Mutating a nanobody against a DUF3303 protein

The target is a DUF3303 domain-containing protein from the TACK group, possibly a single domain of it.

Target sequence: MRYVLITKPYGDPSRDEVVKAMGIAKRIVENPESAVPNAKLLFAYAGKAKPEFYTAWEASDPEGLAEEFLKFTPLGFHTELLPVESLDEWLARFI

Starting nanobody, numbered sequentially along the chain: QVQLVESGGGLVQAGGSLRLSCAASGFIKRILAFRWYRQAPGKEREWVAAIMGRKGEIYYADSVKGRFTISRDNAKNTVYLQMNSLKPEDTAVYYCNVEAFTPDNAMLAYWGQGTQVTVSA

Folding the sequences together gives this model.
Amino acid sequence: MRYVLITKPYGDPSRDEVVKAMGIAKRIVENPESAVPNAKLLFAYAGKAKPEFYTAWEASDPEGLAEEFLKFTPLGFHTELLPVESLDEWLARFI
Amino acid sequence: QVQLVESGGGLVQAGGSLRLSCAASGFIKRILAFRWYRQAPGKEREWVAAIMGRKGEIYYADSVKGRFTISRDNAKNTVYLQMNSLKPEDTAVYYCNVEAFTPDNAMLAYWGQGTQVTVSA
Repeated sequence: MRYVLITKPYGDPSRDEVVKAMGIAKRIVENPESAVPNAKLLFAYAGKAKPEFYTAWEASDPEGLAEEFLKFTPLGFHTELLPVESLDEWLARFI
Repeated sequence: QVQLVESGGGLVQAGGSLRLSCAASGFIKRILAFRWYRQAPGKEREWVAAIMGRKGEIYYADSVKGRFTISRDNAKNTVYLQMNSLKPEDTAVYYCNVEAFTPDNAMLAYWGQGTQVTVSA
């Protein structure tokens, strides 16, 4: 199953908190299997207009995937996790 | 869908205590994180405390460490903030925030309406 995760700040995180969040994001991009075990990273993007991160994963355990993203919580960020499918898959159910 | 109701705010003298509560209800499979935020007039919303994960790991902002205690009751989907040794600078609207799994395996963020805390000198 595929999931899109949206990680964004609430309020104004401190400079130190932003630097630590960047460190976590770096580990995810550079070695995703080590950062999030039992999930496959499909894409990772940072917002250019907002200080948000967008990741997509293939995973069988969405609660375990979400637990790994709770590491951002002490840094003033939170994560939403959305089950998704490709647009082709979605359209195939209606054609 | 999911509703959060904060309570326990009020007016208190400096050095006093208050206990905030936030009860979550609705289409909830599991709450993975509870958070408290606050917003003073003319300021940005500030993170205060969190209790999160299956094991209930707890985190505090430096400004409240040693004075505030977060706890939860998973059976009631309720989080508490015990605020001791209150200072005038703690005056704010306090907001509850949760990240909750719905039965359809989405995890979404929800906010309460806020409860006013006023600490007089």

All structures and binding changes here come from computation, not lab measurement.

How does F101L affect the favourability of binding?

Prediction: it is essentially unaffected. In the binder's CDR3, F101 lies against target P62, E63, A66 and L81, while the smaller leucine keeps only E63. Binder K29 also loses its salt bridge to E63. The ring's broad contact seems dispensable, but with no gain, the starting design remains the incumbent.

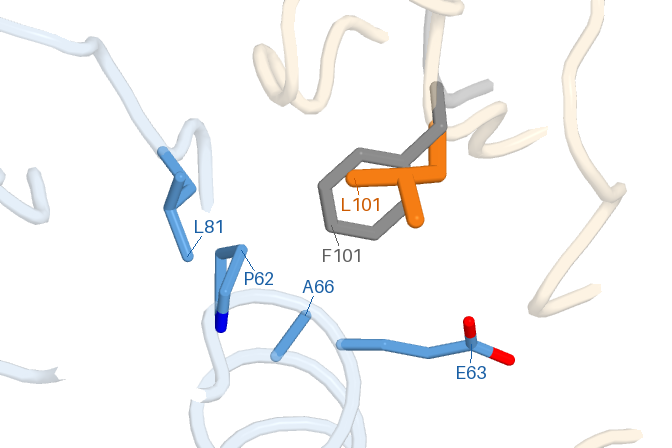
F101L beside target P62, E63, A66 and L81, with the old side chain gray, the new one orange and target residues blue. Dashes in these pictures mark polar contacts in a single prediction; a bond that most other predictions lack is treated as absent in the text.

What is the expected effect of L108M/A109R?

Prediction: weaker binding. Both mutations are in CDR3. M108 makes firmer contact with target E80 than leucine did. R109 replaces alanine's backbone hydrogen bond to E80 with a salt bridge and leans on target H78. Meanwhile binder E99 loses H78, and binder W47 and M52 lose target P74, which may outweigh the new charge pair.

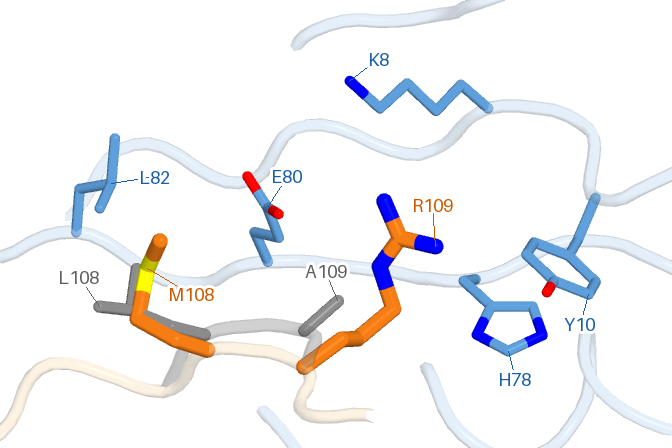
L108M/A109R near target Y10, H78, E80 and L82.

How does R35L/N105K look for binding?

Prediction: poor, as binding deteriorates. The binder's CDR1 R35 hydrogen-bonds to target T73 and rests against H78. Leucine cannot make that bond and only touches T73. In CDR3, lysine gives up N105's contact with target P62. Binder E99 and M107 also lose hold of target T79, so the cost could come from either mutation.

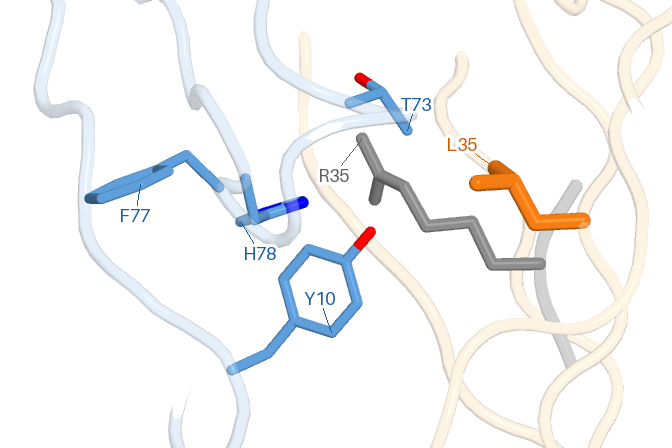
R35L among target Y10, T73, F77 and H78.

What does A50G/N105S do to the favourability of binding?

Prediction: it goes down. Binder A50, in CDR2, only grazes target T73, and glycine has no steady contact. S105, like lysine before it, leaves target P62. Binder M52 also slips off target L70. Trimming both side chains may loosen the fit, though their effects cannot be separated.

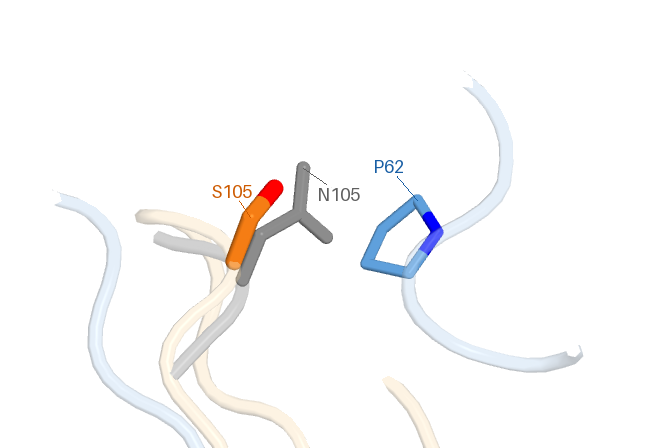
N105S beside target P62.

What should we expect from Y59S?

Prediction: no real effect on binding. The binder's CDR2 tyrosine rests on target P74, and serine is too short to keep that contact. Aromatic rings often pair well with proline, but this one appears optional, perhaps because binder W47 and M52 also cover P74. The incumbent stays.

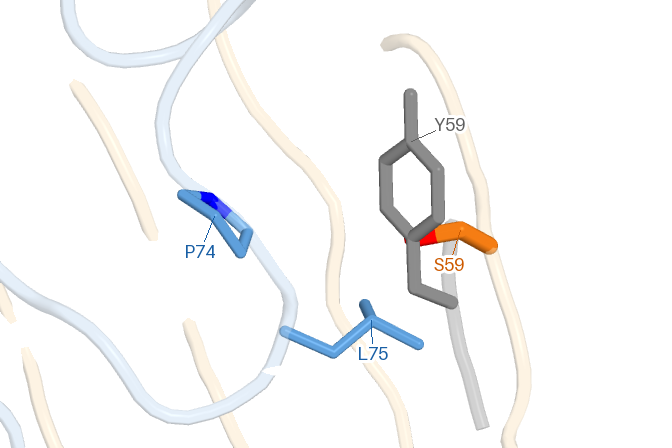
Y59S near target P74 and L75.

How does binding fare with G53S/L108V?

Prediction: it gets worse. Binder G53, in CDR2, skims target E67 and L70, while serine makes no lasting contact. V108 is as marginal at target E80 as leucine was. Nearby, binder R54 loses its backbone hydrogen bond to E67 and M52 leaves target P74. CDR2 may need glycine's backbone freedom, though this pair cannot establish that.

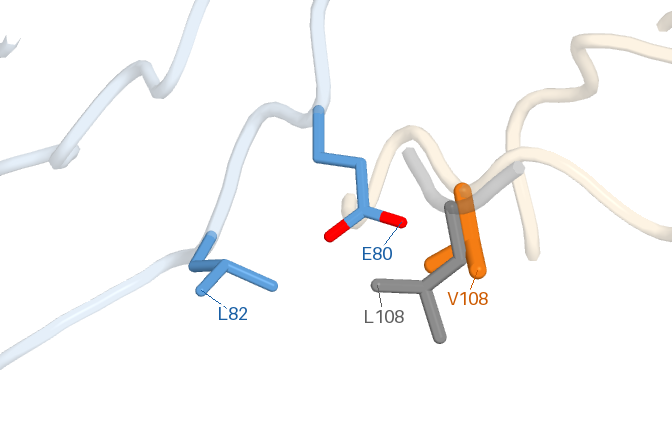
L108V near target E80 and L82.

Does R54I/E99D change how favourable binding is?

Prediction: it stays about the same. In CDR2, isoleucine drops R54's salt bridges to target E63 and E67 but keeps the backbone hydrogen bond and close contact with E67. In CDR3, the shorter D99 loses glutamate's hydrogen bond to the target T79 backbone and only brushes H78. The contacts do not explain why these losses are tolerated. Neither mutation is kept.

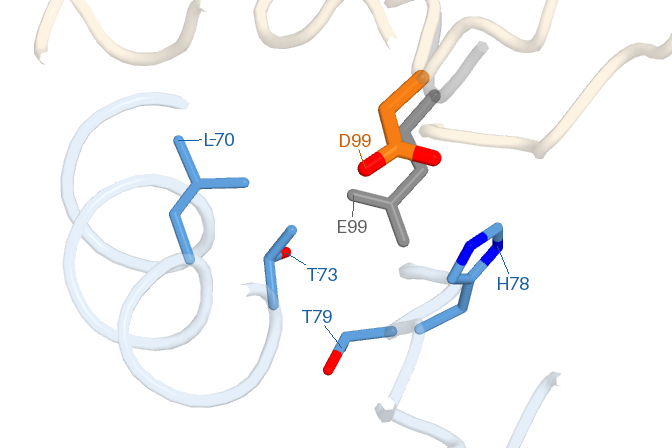
E99D near target L70, T73, H78 and T79.

What effect is R54L/F101H expected to have?

Prediction: diminished binding. Unlike isoleucine, L54 loses the backbone bond to target E67 along with the salt bridges. H101 hydrogen-bonds to target E63 but abandons P62, A66 and L81, and binder L32 comes away from target E67 and L70. Since other substitutions at both positions were tolerated, this wider retreat from the target helix may be the cause.

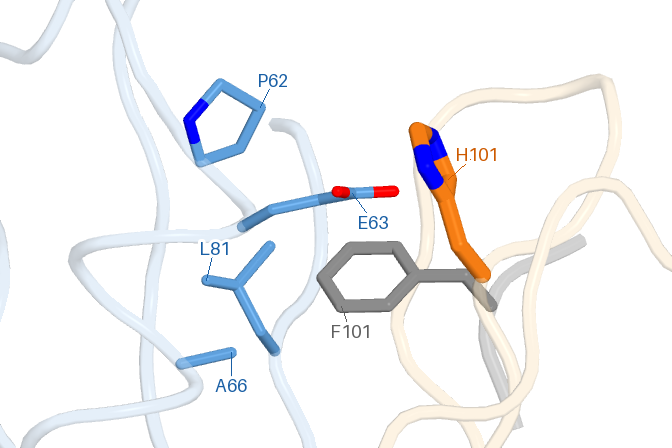
F101H beside target P62, E63, A66 and L81.

How does A33I look for binding?

Prediction: promising, as binding improves. The binder's CDR1 alanine hardly reaches target L70, whereas isoleucine fits against both L70 and T73. Binder E99 gains a hydrogen bond to target H78, although R35 lets go of T73. The larger nonpolar side chain probably fills spare room against the helix. This mutant becomes the incumbent.

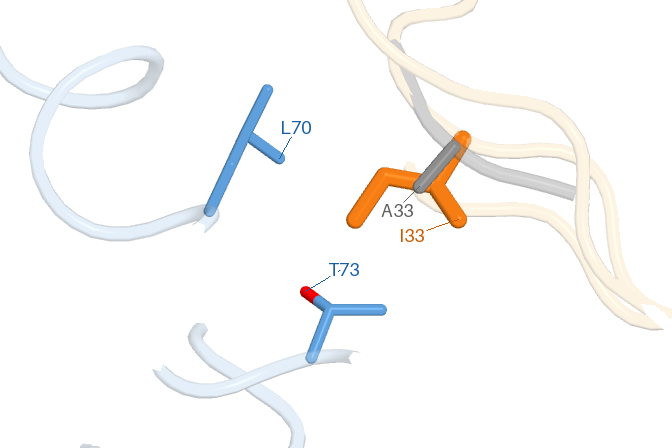
A33I against target L70 and T73.

How is the favourability of binding affected by R30F/L108E?

Prediction: it falls. In the incumbent, CDR1 R30 forms salt bridges with target E63 and E67, while phenylalanine merely rests against E63. E108 makes little contact and puts a negative charge near target E80. Both mutations plausibly suit this acidic surface less well.

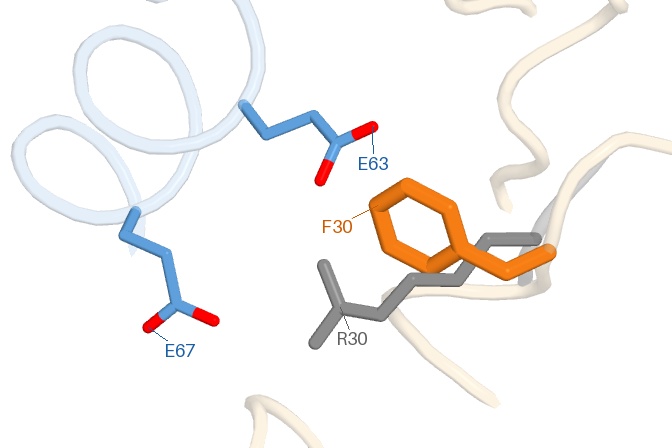
R30F beside target E63 and E67.

What is the expected effect of I33Q/F101H?

Prediction: greatly diminished binding. The model cannot place this mutant reliably, so its contacts are unknown. Glutamine puts a polar group where binder I33 met target L70 and T73, and histidine makes position 101 more polar too. Lost hydrophobic contact is a reasonable guess, but neither mutation is isolated.

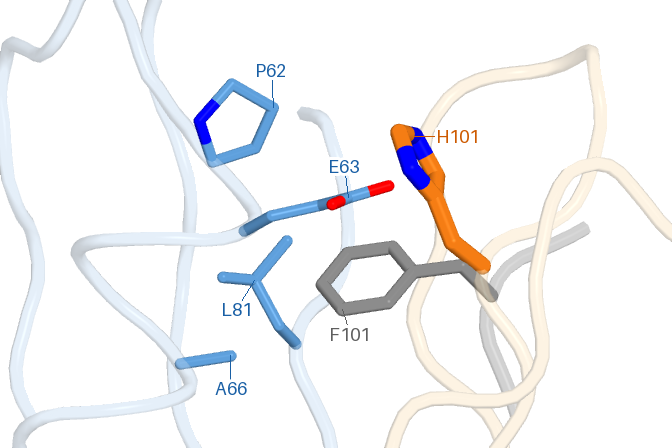
F101H with target P62, E63, A66 and L81.

How does Y59W shape up?

Prediction: poorly, with weaker binding. Tryptophan touches target P74 just as tyrosine did. Binder W47 gains contacts, but K29 and R30 lose salt bridges to target E63 and E67 respectively, and R35 trades its hydrogen bond to target H78 for one to T73. Since serine was tolerated here, the extra bulk may be nudging the binder out of position.

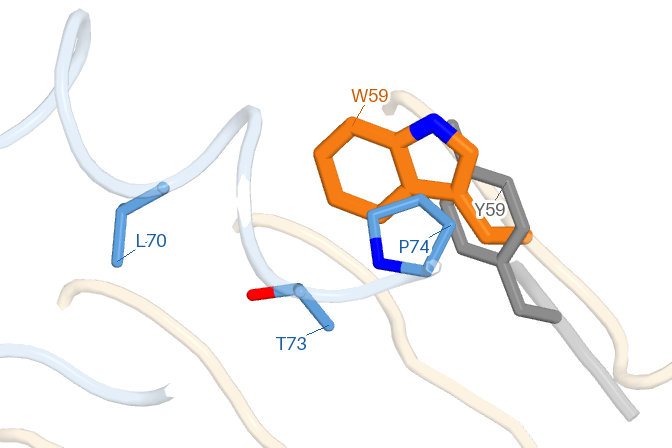
Y59W near target L70, T73 and P74.

What happens to the favourability of binding with I33V/M52Y?

Prediction: it goes up. Valine loosens the binder's contact with target L70 and T73, while Y52 in CDR2 covers L70, T73 and P74 as methionine did. Binder R35 gains a hydrogen bond to the target F77 backbone, and framework W47 settles onto target P74 and G76. The smaller residue may make room for the larger, but the credit belongs to the pair. Both enter the incumbent.

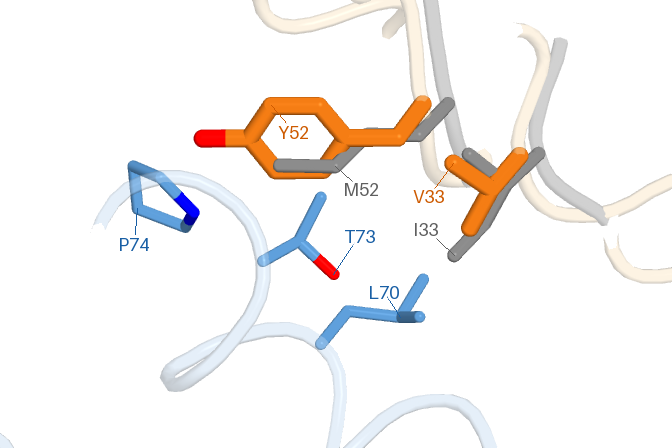
I33V/M52Y against target L70, T73 and P74.

What should E99P/L108Q do to binding?

Prediction: weaken it sharply. Binder P99 touches target L70 in place of H78 and the T79 backbone, and Q108 loses even leucine's light contact. Binder R35 also loses its bond to target F77. Aspartate gave up the T79 bond without an overall penalty, so proline's constraint on the CDR3 backbone is a likelier culprit, though Q108 may contribute.

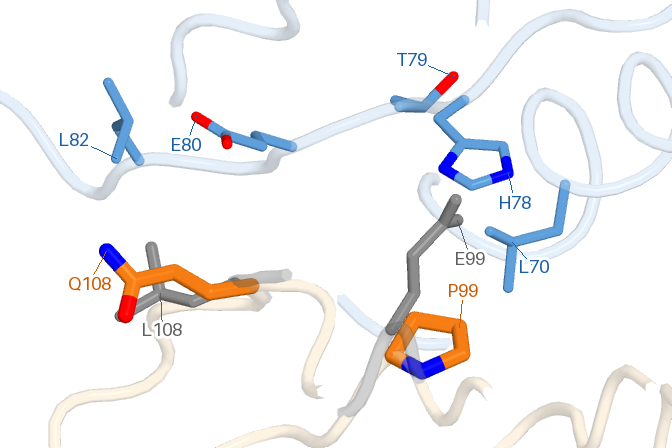
E99P/L108Q near target L70, H78, T79, E80 and L82.

How does Y52F/D104G look for binding?

Prediction: very poor, with a large drop. Binder F52 keeps tyrosine's contacts with target L70, T73 and P74, and CDR3 position 104 only grazes target P83 before and after. Elsewhere, the binder loses the links from R30 to target E67, R35 to F77 and W47 to G76. The missing hydroxyl or a floppier CDR3 could be responsible, but the local contacts do not explain so large a fall.

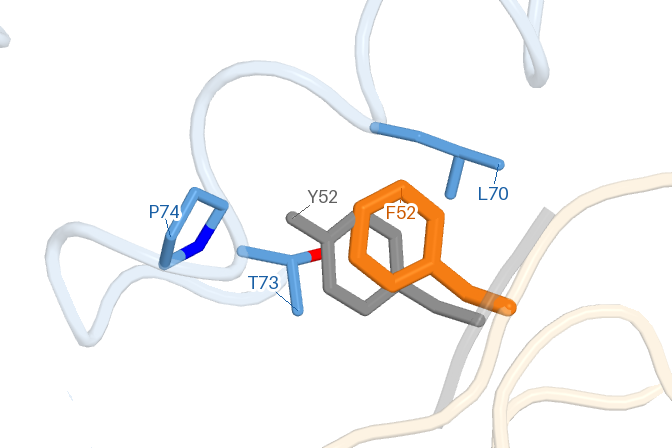
Y52F against target L70, T73 and P74.

How favourable is binding after M107D/A109H?

Prediction: far less favourable, and the model finds no dependable arrangement for the complex. In the incumbent, CDR3 M107 nestles among target A66, T79 and L81 and bonds backbone to backbone with L81, while A109's backbone bonds to target E80. Burying aspartate in that largely nonpolar site is probably costly, and histidine may crowd the adjoining strand.

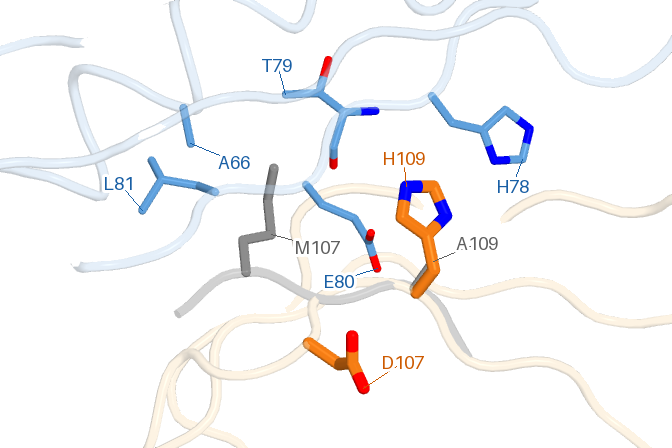
M107D/A109H laid onto the incumbent's pose, with target A66, H78, T79, E80 and L81.

What is the expected effect of F101L/A106T?

Prediction: enhanced binding. L101 again keeps only target E63, and CDR3 T106 sits against target P83 as alanine did. The binder gains contacts from V33 to target T73 and L108 to E80, plus a salt bridge from R54 to E63, while A109 releases E80. F101L alone was neutral in the starting design, which hints at a role for threonine, but the background has since changed. The pair joins the incumbent.

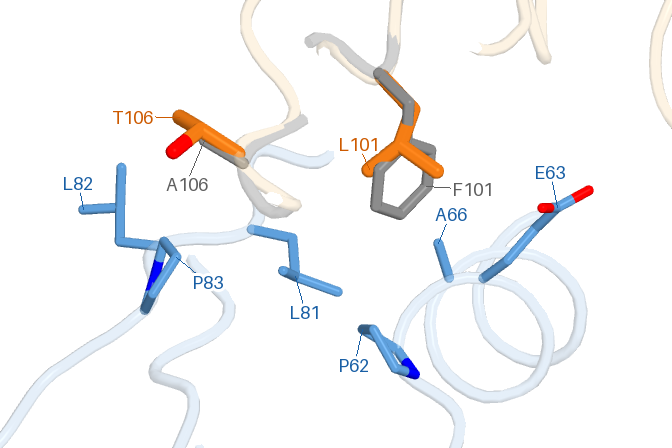
F101L/A106T near target P62, E63, A66, L81 and P83.

How does binding fare with N97S/M107F?

Prediction: it deteriorates. At the base of CDR3, N97 only skirts target H78, whereas serine hydrogen-bonds to target Y10. F107 retains methionine's contacts, including the backbone bond. However, the binder loses the links from R30 to target E67, V33 to T73 and R35 to H78. Either the rigid ring or the new bond may shift CDR1 away from its partners.

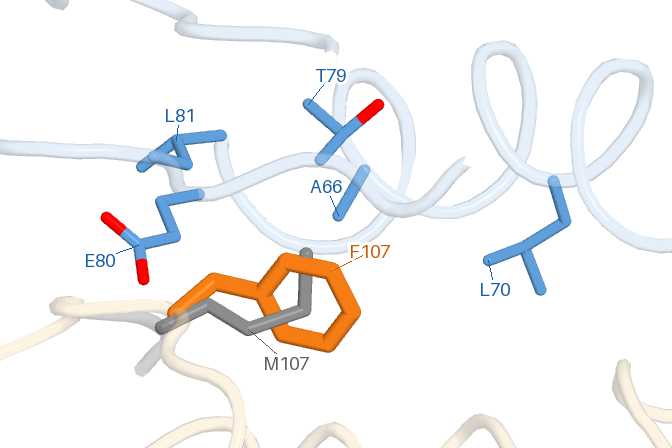
M107F among target A66, L70, T79, E80 and L81.

How is the favourability of binding affected by R30K/G53N?

Prediction: it drops steeply. Binder K30 keeps the salt bridge to target E63 but not E67, and N53 makes no steady contact. Binder L32, V33 and R35 lose their holds on target A66, T73 and F77 respectively. Arginine's broader charged group may span the glutamates better, and asparagine may strain CDR2, as serine perhaps did.

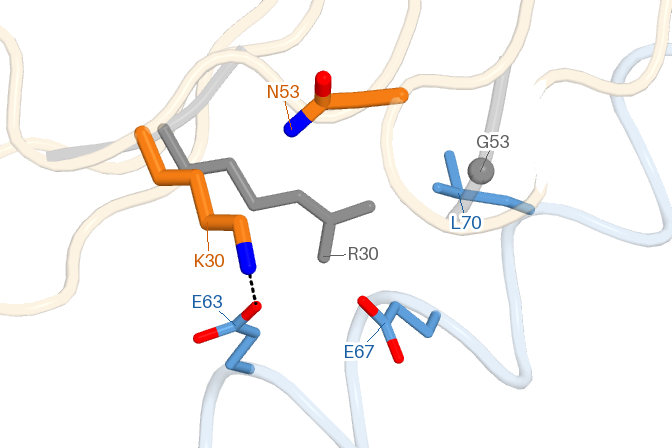
R30K/G53N near target E63, E67 and L70.

The best design carries A33V/M52Y/F101L/A106T. It is predicted to bind far better than the start, with a confidently modelled interface.

Final sequence: QVQLVESGGGLVQAGGSLRLSCAASGFIKRILVFRWYRQAPGKEREWVAAIYGRKGEIYYADSVKGRFTISRDNAKNTVYLQMNSLKPEDTAVYYCNVEALTPDNTMLAYWGQGTQVTVSA

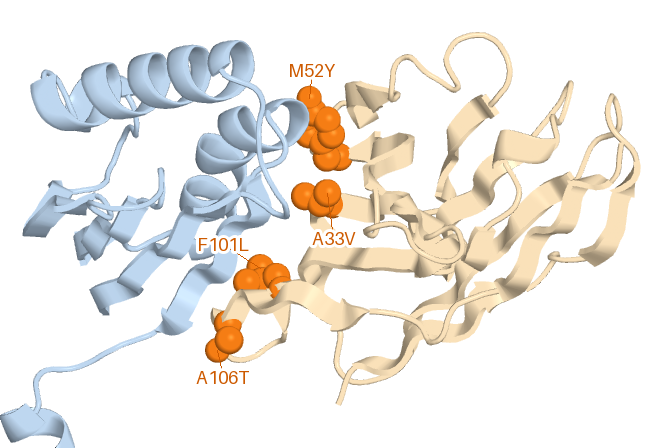
The whole final complex, with the target pale blue, the binder pale orange and side chains that differ from the start as orange spheres.

So what does this target want? The predictions favor nonpolar coverage of its helical face at A66, L70, T73 and P74, supplied by binder L32, a branched hydrophobic residue at 33, Y52 and W47. The clearest single gain comes from enlarging A33 to isoleucine, and valine at 33 with tyrosine at 52 does better still. The target's E63 and E67 are well matched by arginine at binder position 30, while the charge at 54 appears less essential.

Along the target's strand, the favored designs keep binder R35 bonded to F77 and H78, and a flexible, nonpolar M107 tucked among A66, T79 and L81, with its backbone paired to L81. Binder Y37, R45 and W111 cover target Y10, and T106 meets P83. A ring is optional at 59 and 101.

The predictions argue against tryptophan at binder position 59. More tentatively, because these mutations came in pairs, they disfavor a polar residue at 33, proline at 99, histidine at 101, aspartate or phenylalanine at 107, bulk at 109, and replacing R30, G53 or N105. Treat Y52F/D104G with caution too. Throughout, a new local contact is no guarantee of better predicted binding when contacts elsewhere are lost.